# Substitutions in a minibinder against a Streptomyces DUF4265 protein

The target is a DUF4265 domain-containing protein from Streptomyces: MSSAEVQTAVDHGDGTARLDSIPWFVRGLACGDVVVTEPDEEGVRWAGEVVRCSGNCTIRLIVFRDGGSGPARQSVINAFRDLGVDGEGIGRFGMVALDVPPTADLAKVRRLLDHGVVKEWWDMEEGCITDRWRAVSA

The starting binder has 69 residues: QVNEDGDLDVRVTEPSEELIDELEALFPDVPLREIVAALLVGRPGVELETAKEAVRRYVARRARRRARR

A model of the two together, with the target as the first chain:
Amino acid sequence: MSSAEVQTAVDHGDGTARLDSIPWFVRGLACGDVVVTEPDEEGVRWAGEVVRCSGNCTIRLIVFRDGGSGPARQSVINAFRDLGVDGEGIGRFGMVALDVPPTADLAKVRRLLDHGVVKEWWDMEEGCITDRWRAVSA
Amino acid sequence: QVNEDGDLDVRVTEPSEELIDELEALFPDVPLREIVAALLVGRPGVELETAKEAVRRYVARRARRRARR
């Protein structure tokens, strides 16, 4: 049994599309990735194989501070935006999805993430990461 | 030149929203965000009984952490 999440994408017109939103639950995808589009019999467009990686990482935070409230999630988004990282709040789950571009200071981003885990401000999941990201903690 | 934004469906096998909804009903005293955290961090797969155990373990771990403060 599987389900689907809906993402925004920019259609290139050649059977591929570029993701233009931050994945919520899917693993191995990041904002800016280009994927094959696969329409089904009802005309629903499905994401297929990744044909070009953006170099971005997708990090998901489950916010525990202040019960994961709207203001708490916005405060988290703002803190990472100051580091060049975009974020999107997912209110039902108390979650923030982060889009970490390769141009961000990955060491600083990782330090803030780790600090929040230690302080129990949030827990984190690495939805899609790059070799550069892996190297930051070594 | 095609500049079209639109919906793109992505297959998600875990966690599924159906599983999250079922766990929410089974664990009414656990905040939904902790259920989601258990699934994302624990990666128990799609089987309900394994997911229930992941939720129990996560909640217990969090309770122990809070008690140490």

The site has two parts. The binder's strand pairs through backbone hydrogen bonds with the target's N-terminal segment and with target R45 and A47. The binder's helices cover target F25, I62, F64 and F93, a hydrophobic surface bordered by the charged R27, R92, E120 and E125.

All structures and effects described here are computed predictions, unverified by experiment. Each round makes substitutions in the parent sequence, the best binder so far.

## Round 1: L8F and L32I

Binder L8, in the strand, lies against target A9, T37 and R45 to A47. Binder L32, in the second helix, touches target R92 and F93.

The binder bearing L8F and L32I is predicted to engage the target about as tightly as the parent sequence, which stays. The new ring trades target W46 and A47 for A17, while the isoleucine keeps the same partners. The substitutions could be neutral or could cancel.

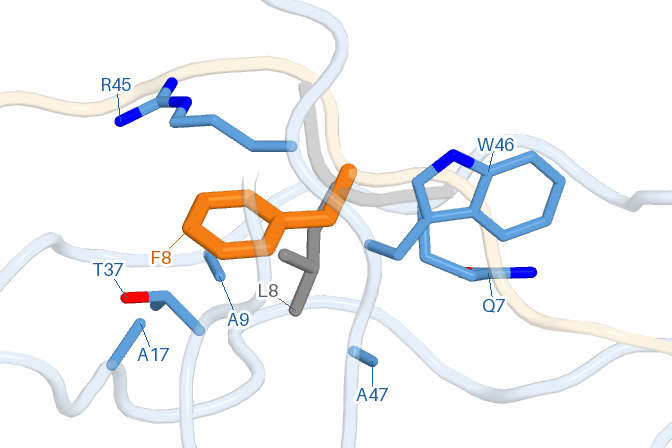
L8F near target A9, A17 and R45, with the old side chain gray, the new one orange and target residues blue. Here and below, any dashes link polar atoms that lie close in one sampled model; the discussion ignores those that don't recur across predictions.

## Round 2: D7R and E14D

Binder D7, in the strand, touches target V6 and makes a backbone hydrogen bond to target R45. Binder E14, in the following loop, forms a salt bridge with target R27.

With D7R and E14D, binding is expected to decrease, and the pair is dropped. The arginine pairs with target D20, but the shorter aspartate loses target R27 and barely reaches the surface. Lost strand contacts with target L29, W46 and A47 may add to the cost.

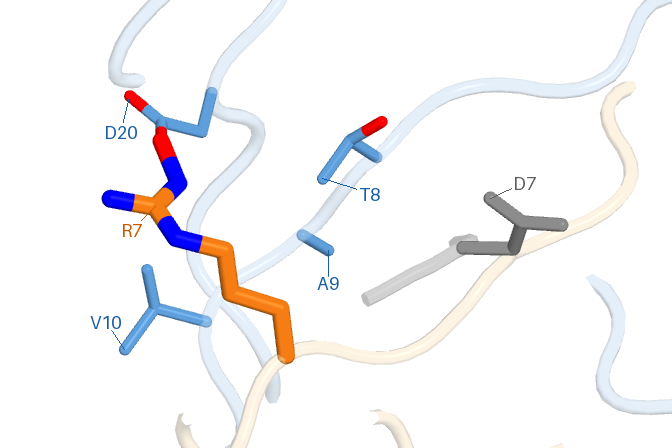
D7R near target T8, V10 and D20, with the old binder laid onto the new pose.

## Round 3: L8F

L8F alone enlarges the binder leucine beside target A9, T37 and R45 to A47.

Per the model, this probably lowers affinity, so leucine stays. The ring again gains target A17 at the expense of W46 and A47, and binder D7 loses its hydrogen bond, suggesting an awkward fit in this pose. By comparison, L32I seems to offset this cost in round 1.

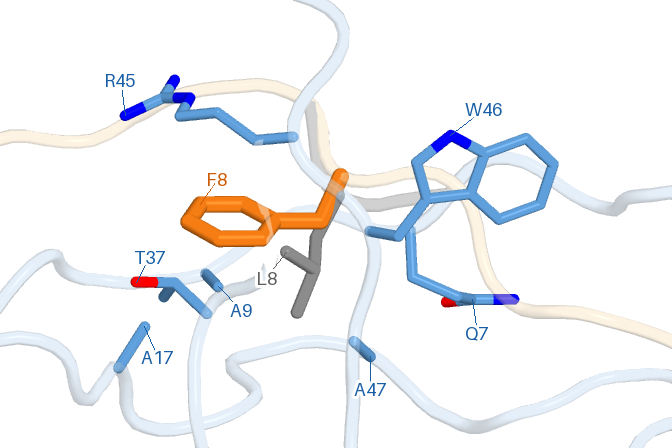
L8F among target A17, T37, W46 and A47.

## Round 4: D7R and L32I

Binder D7 contacts target V6 and R45, while binder L32 rests on target R92 and F93.

The binder bearing D7R and L32I is predicted to engage the target more tightly and becomes the parent sequence. Both positions keep their packing partners, the bond from position 7 to target R45 disappears, and binder E17 reaches target F93. The branched isoleucine may seat the helices better, though the contacts change little.

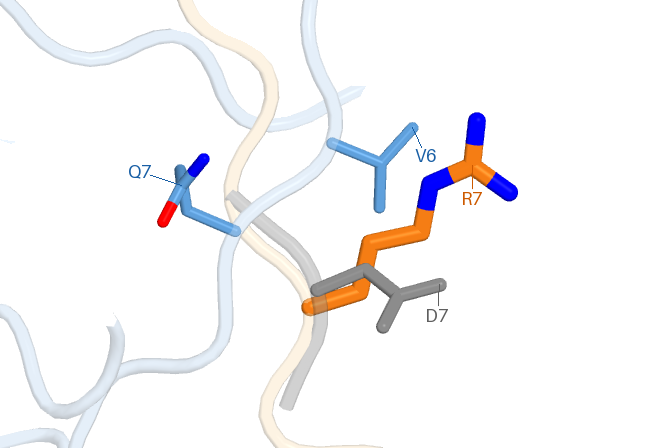
D7R beside target V6 and Q7.

## Round 5: N3S and R33D

Binder N3, in the opening loop, grazes target R45. Binder R33, in the second helix, lies across target I62, F64 and G67, hydrogen bonding to the glycine's backbone.

With N3S and R33D, binding is expected to fall sharply, and the parent sequence stands. The serine has no stable contact and the aspartate only skims the patch. Losing arginine's reach and hydrogen bond donor is the likelier cause, although neither substitution is tested alone.

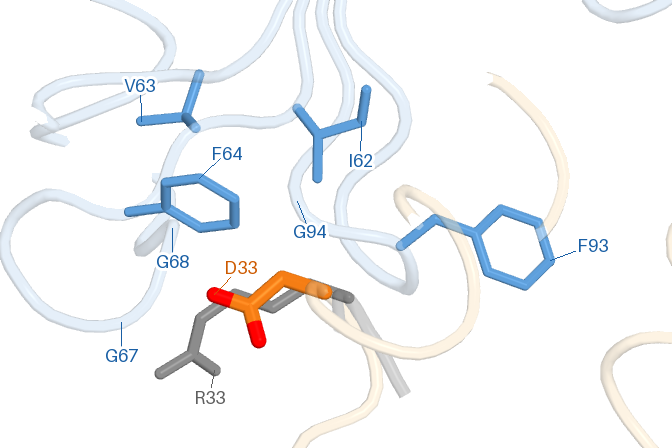
R33D near target I62, F64 and G67.

## Round 6: L8I, E14Y, I32P and A37S

Binder L8 pairs with target Q7, and binder E14 with target R27. In the second helix, binder I32 touches target R92 and F93, and binder A37 touches target I62.

Per the model, these substitutions probably lower affinity greatly, and none is kept. No reliable pose emerges, so contacts cannot explain the loss. Proline, which lacks a backbone hydrogen bond donor, may disturb the helix.

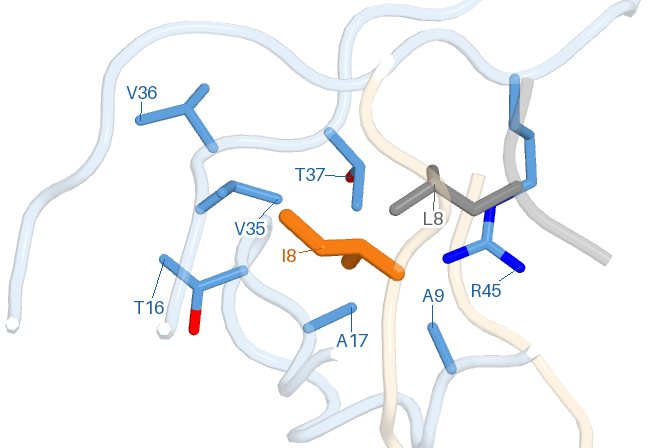
L8I near target A9, T37 and R45, with the variant laid onto the earlier pose.

## Round 7: Q1K, E34P, R43E and R62K

Binder Q1 has no steady partner, and binder E34 brushes target F64. The binder's loop residue R43 forms a salt bridge with target E125, as its third-helix R62 does with target E120.

The binder bearing these substitutions is predicted to engage the target far less tightly and is discarded. Its placement is uncertain. A glutamate facing target E125 and a proline in the second helix are both plausible liabilities.

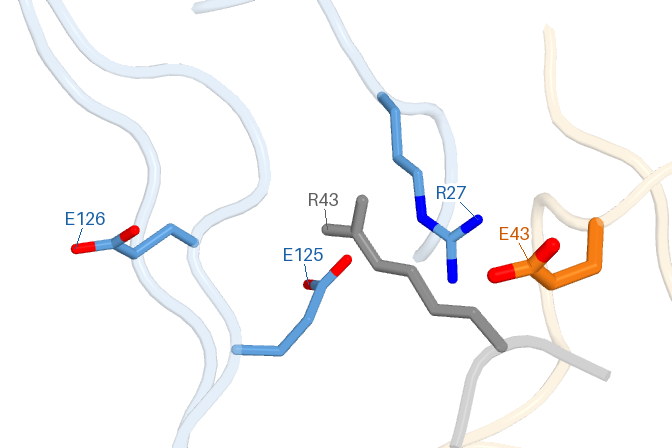
R43E near target R27, E125 and E126, with the variant laid onto the earlier pose.

## Round 8: E14D

E14D shortens the binder side chain that pairs with target R27, keeping its charge.

Binding is expected to increase, and this variant becomes the parent sequence. Binder D14 now bonds to the backbone of target S3 and touches target F25 and V26, despite the like charge of target E5 nearby. The strand slips by two residues: binder G6 pairs with target D11, binder L8 with target A9, and binder R7 forms a salt bridge with target D20.

The new register probably underlies the gain. This sequence differs from the round 2 variant only by L32I, so the value of E14D appears to depend on its background.

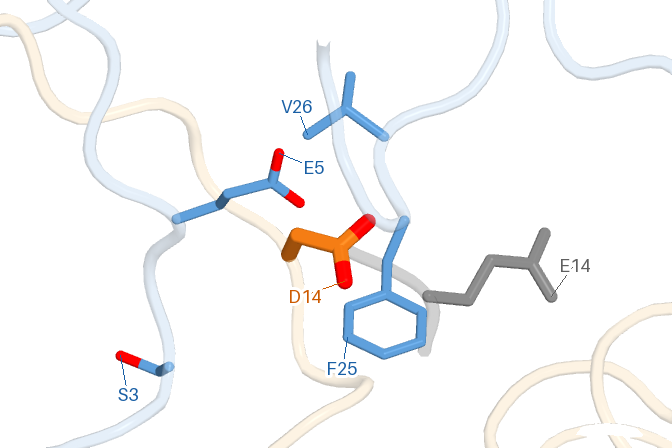
E14D near target S3, E5, F25 and V26, with the old binder laid onto the new pose.

## Round 9: E4P, L8F, T13D and D14N

Binder E4 now lacks a steady partner, and binder T13 grazes target W46. Binder L8 touches target D11 and R45, while binder D14 rests on target F25 and V26.

Per the model, the combination probably cuts affinity sharply, so it is dropped. The ring gains packing, and the asparagine hydrogen bonds to target E5 but leaves target V26. Binder S16 also loses target F25. A looser hold on that target loop may matter, but the contacts poorly explain so large a loss.

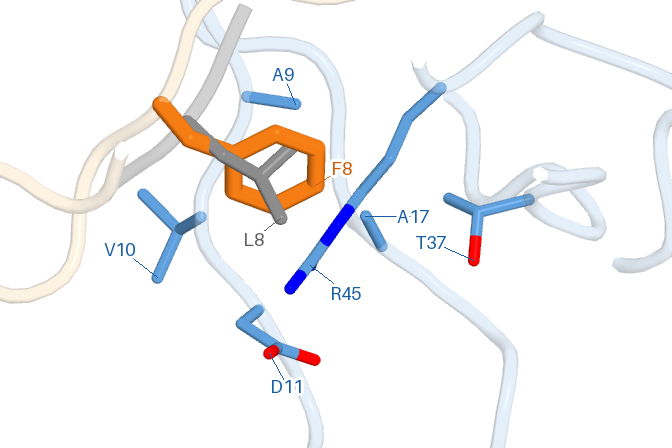
L8F among target A9, D11, A17 and R45.

## Round 10: L8M and E18M

Binder L8 sits against target D11 and R45. Binder E18, in the first helix, touches target S2.

The binder bearing both methionines is predicted to engage the target less tightly and is set aside. Binder M8 adds target T37 and binder M18 moves to target S3. However, binder S16 and E17 lose target F25 and F93 respectively, which may outweigh those additions.

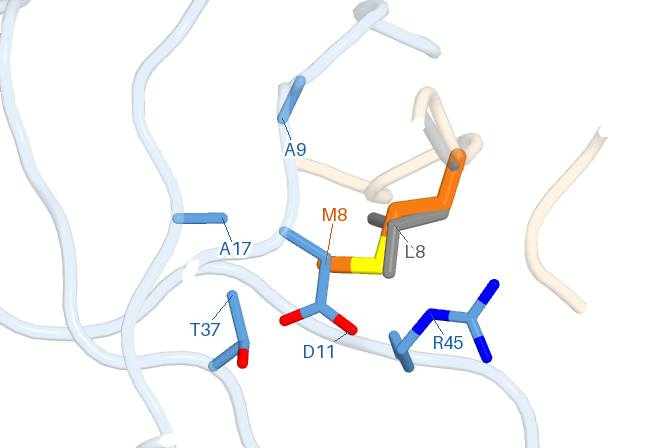
L8M beside target D11, T37 and R45.

## Round 11: V10A and R11W

In mid-strand, binder V10 touches target T37, W46 and A47, while binder R11 pairs with the backbone of target R45 and A47.

With V10A and R11W, binding is expected to decrease, and neither is kept. The alanine takes over those backbone bonds, and the tryptophan settles among target L19, V26, L29 and V35. Accommodating its bulk seems to displace the strand, which loses its links to target D11 and D20.

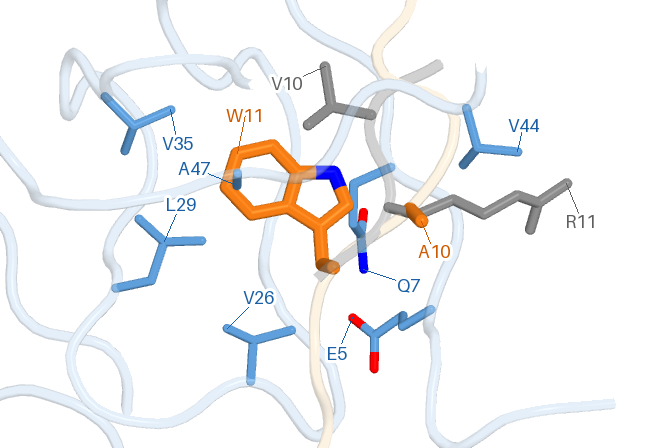
R11W and V10A near target E5, V26, L29 and A47.

## Round 12: R11L and D14T

Binder R11 lies against target A4, V6, V44 and W46, and binder D14 against target F25 and V26.

Per the model, R11L with D14T probably lowers affinity greatly, so the parent sequence stays. The leucine preserves arginine's contacts, but the threonine leaves target V26, and binder S16 and E17 lose target F25. The echo of round 9 suggests that aspartate helps position the first helix, without isolating that effect.

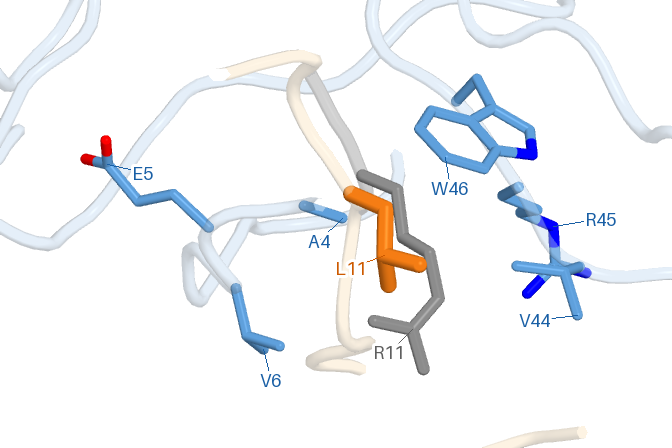
R11L among target A4, V6, V44 and W46.

## Round 13: R7N and L8F

Binder R7 forms a salt bridge with target D20, and binder L8 pairs with target A9.

The binder bearing R7N and L8F is predicted to engage the target less tightly and is dropped. The strand slides back to its original register, with the asparagine on target V6 and the phenylalanine paired with target Q7. The missing salt bridge may have helped hold the shifted arrangement.

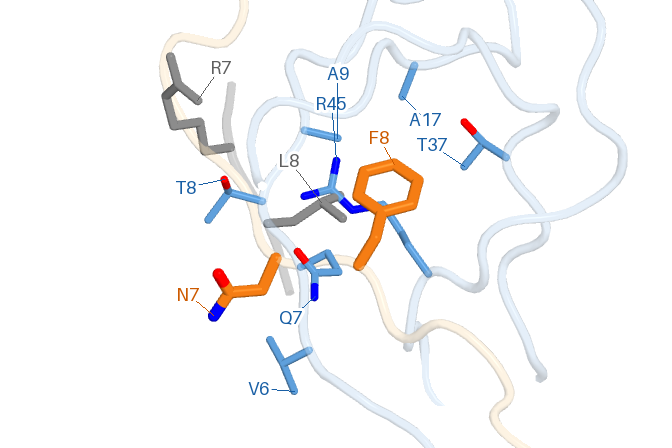
L8F and R7N near target V6, Q7 and A17, with the old binder laid onto the new pose.

## Round 14: L8F, V12I, T13P and S16R

Binder L8 touches target D11 and R45, and binder V12 touches target V26 and L29. Binder T13 skims target W46, while binder S16, early in the first helix, meets target F25.

With these substitutions, binding is expected to increase, and all four enter the parent sequence. The phenylalanine adds packing against target A9 and A17, the isoleucine reaches target Q7, and the proline rests on target W46. The arginine hydrogen bonds to the backbone of target F25, despite lying near target R27, and binder E17 gains a salt bridge with target R92. Fuller strand packing and a better anchored helix probably share the credit.

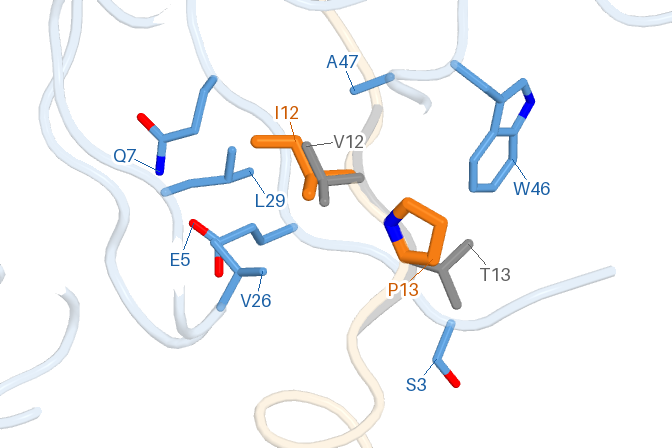
V12I and T13P near target Q7, V26, L29 and W46.

## Round 15: E18F and I20Q

In the first helix, binder E18 hydrogen bonds to target S3, and binder I20 contacts target F25 and F93.

Per the model, E18F with I20Q probably causes a large drop in affinity, and neither is kept. The phenylalanine touches target S3 without the hydrogen bond, the glutamine hardly meets either ring, and binder E17 loses target R92 and F93. A polar amide is likely a poor replacement for isoleucine on this aromatic patch.

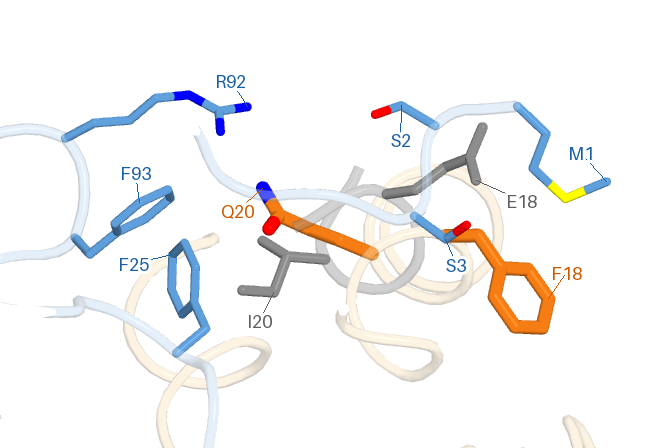
I20Q and E18F near target S3, F25 and F93.

## Round 16: R16A, E17D, E18L and Y58H

Binder R16 and E18 hydrogen bond to target F25 and S3 respectively, and binder E17 contacts target F25, R92 and F93. Binder Y58, in the third helix, touches target F64 and bonds to target D123.

The binder bearing these substitutions is predicted to engage the target far less tightly and is discarded. The leucine still touches target S3, but the other three, all shorter than before, make faint contact at most. The combined loss of polar bonds and aromatic packing probably explains the fall.

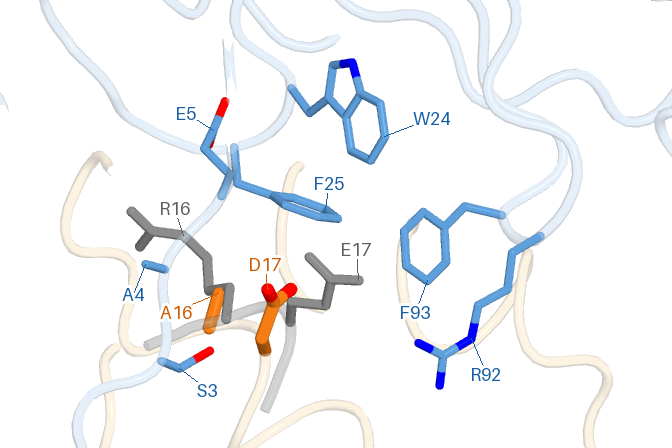
E17D and R16A near target F25, R92 and F93.

## Round 17: R61M

Binder R61, in the third helix, has no lasting contact with the target.

With R61M, binding is expected to stay about level, so the parent sequence remains. The methionine only brushes target D123. This position seems peripheral, although binder E17 loses its salt bridge and binder L40 leaves target F25.

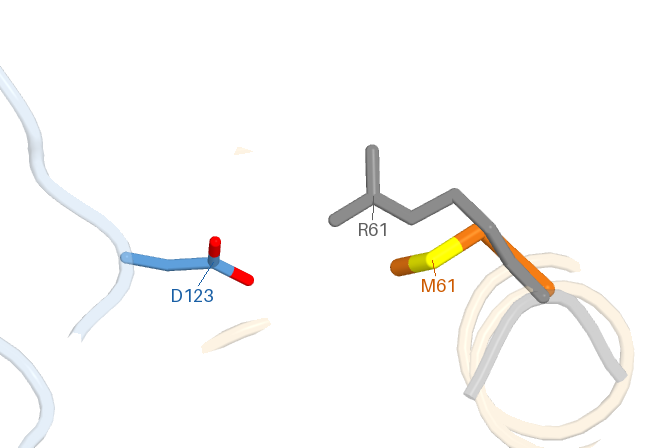
R61M beside target D123.

## Round 18: V10R, I12T, D14E and R43Y

Binder V10 rests on target Q7, A9, W46 and A47, and binder I12 on target Q7, V26 and L29. Binder D14 bonds to target S3 and A4, and binder R43 to target E125 and E126.

Per the model, the set probably lowers affinity greatly, and it is rejected. The variant cannot be placed reliably, so any explanation is tentative. Charged and polar groups at positions 10 and 12 may spoil largely nonpolar packing, and tyrosine cannot replace a salt bridge.

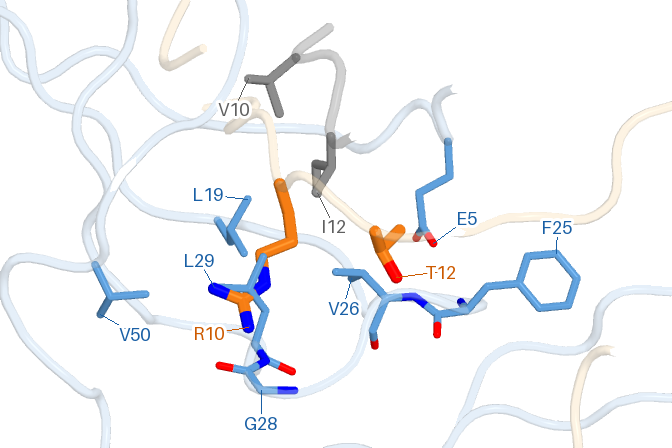
V10R and I12T near target E5, V26 and L29, with the variant laid onto the earlier pose.

## Round 19: F8L, P13A, I32Q and R65E

Binder F8 touches target A9, D11, A17 and R45, and binder P13 touches target W46. Binder I32 meets target R92 and F93, while binder R65, in the third helix, meets target E120.

The binder bearing these substitutions is predicted to engage the target about as tightly as the parent sequence, which stays. The leucine loses target A17, the alanine keeps target W46, the glutamine keeps target F93, and the glutamate faces the like-charged target E120. New contacts from binder E17 to target A4 and E5 may compensate, but the tolerance is not clearly explained.

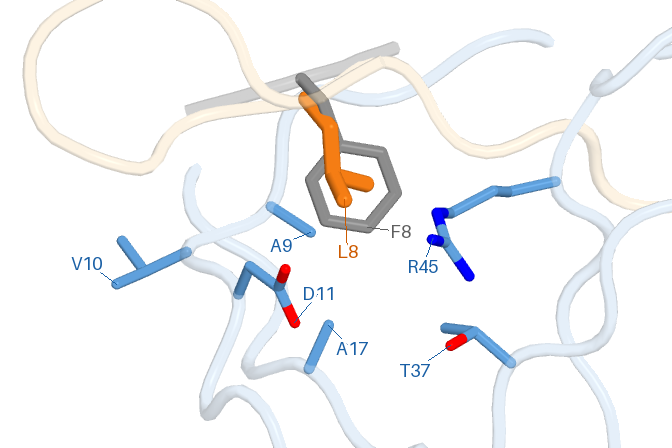
F8L among target A9, D11, A17 and R45.

## The resulting design: D7R, L8F, V12I, T13P, E14D, S16R and L32I

The best design comes from round 14 and includes the substitutions of rounds 4 and 8. It is predicted to bind far better than the starting binder, with a confidently modelled interface.

Its sequence is: QVNEDGRFDVRIPDPREELIDELEALFPDVPIREIVAALLVGRPGVELETAKEAVRRYVARRARRRARR

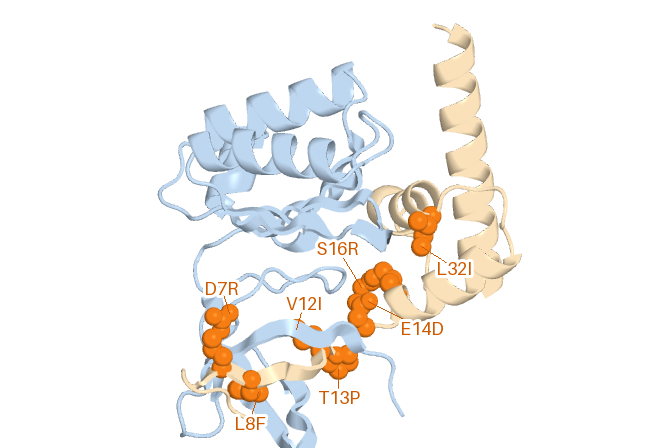
The whole complex, with the target pale blue, the binder pale orange and side chains that differ from the start as orange spheres.

## What this target wants from a binder

The predictions favor a binder strand paired along target S3 to D11 and with target R45 and A47. Arginine at binder position 7 reaches target D20, and aspartate at position 14 sits against target F25 and V26. Between them, the favored binder has valine at 10, arginine at 11 and a branched hydrophobic residue at 12. Position 8 takes leucine or phenylalanine in the shifted register, whereas phenylalanine alone is unfavorable in the starting design.

On the helical face, the predictions favor hydrophobic binder residues at 20, 36 and 40 over target F25 and F93, with acids at 17, 21 and 24 around target R92. Isoleucine outperforms leucine at binder position 32. Long side chains serve the rim: binder R16 reaches target F25, binder R33 and Y58 reach target F64, and binder R43 reaches target E125. Binder positions 61 and 65 appear more tolerant.

The predictions argue against prolines in the binder's second helix, acids at 33 or 43, polar residues at 10, 12 or 20, and replacing D14 once the strand has shifted. Most of this advice rests on modelled contacts or grouped substitutions, so the contribution of each position remains an inference.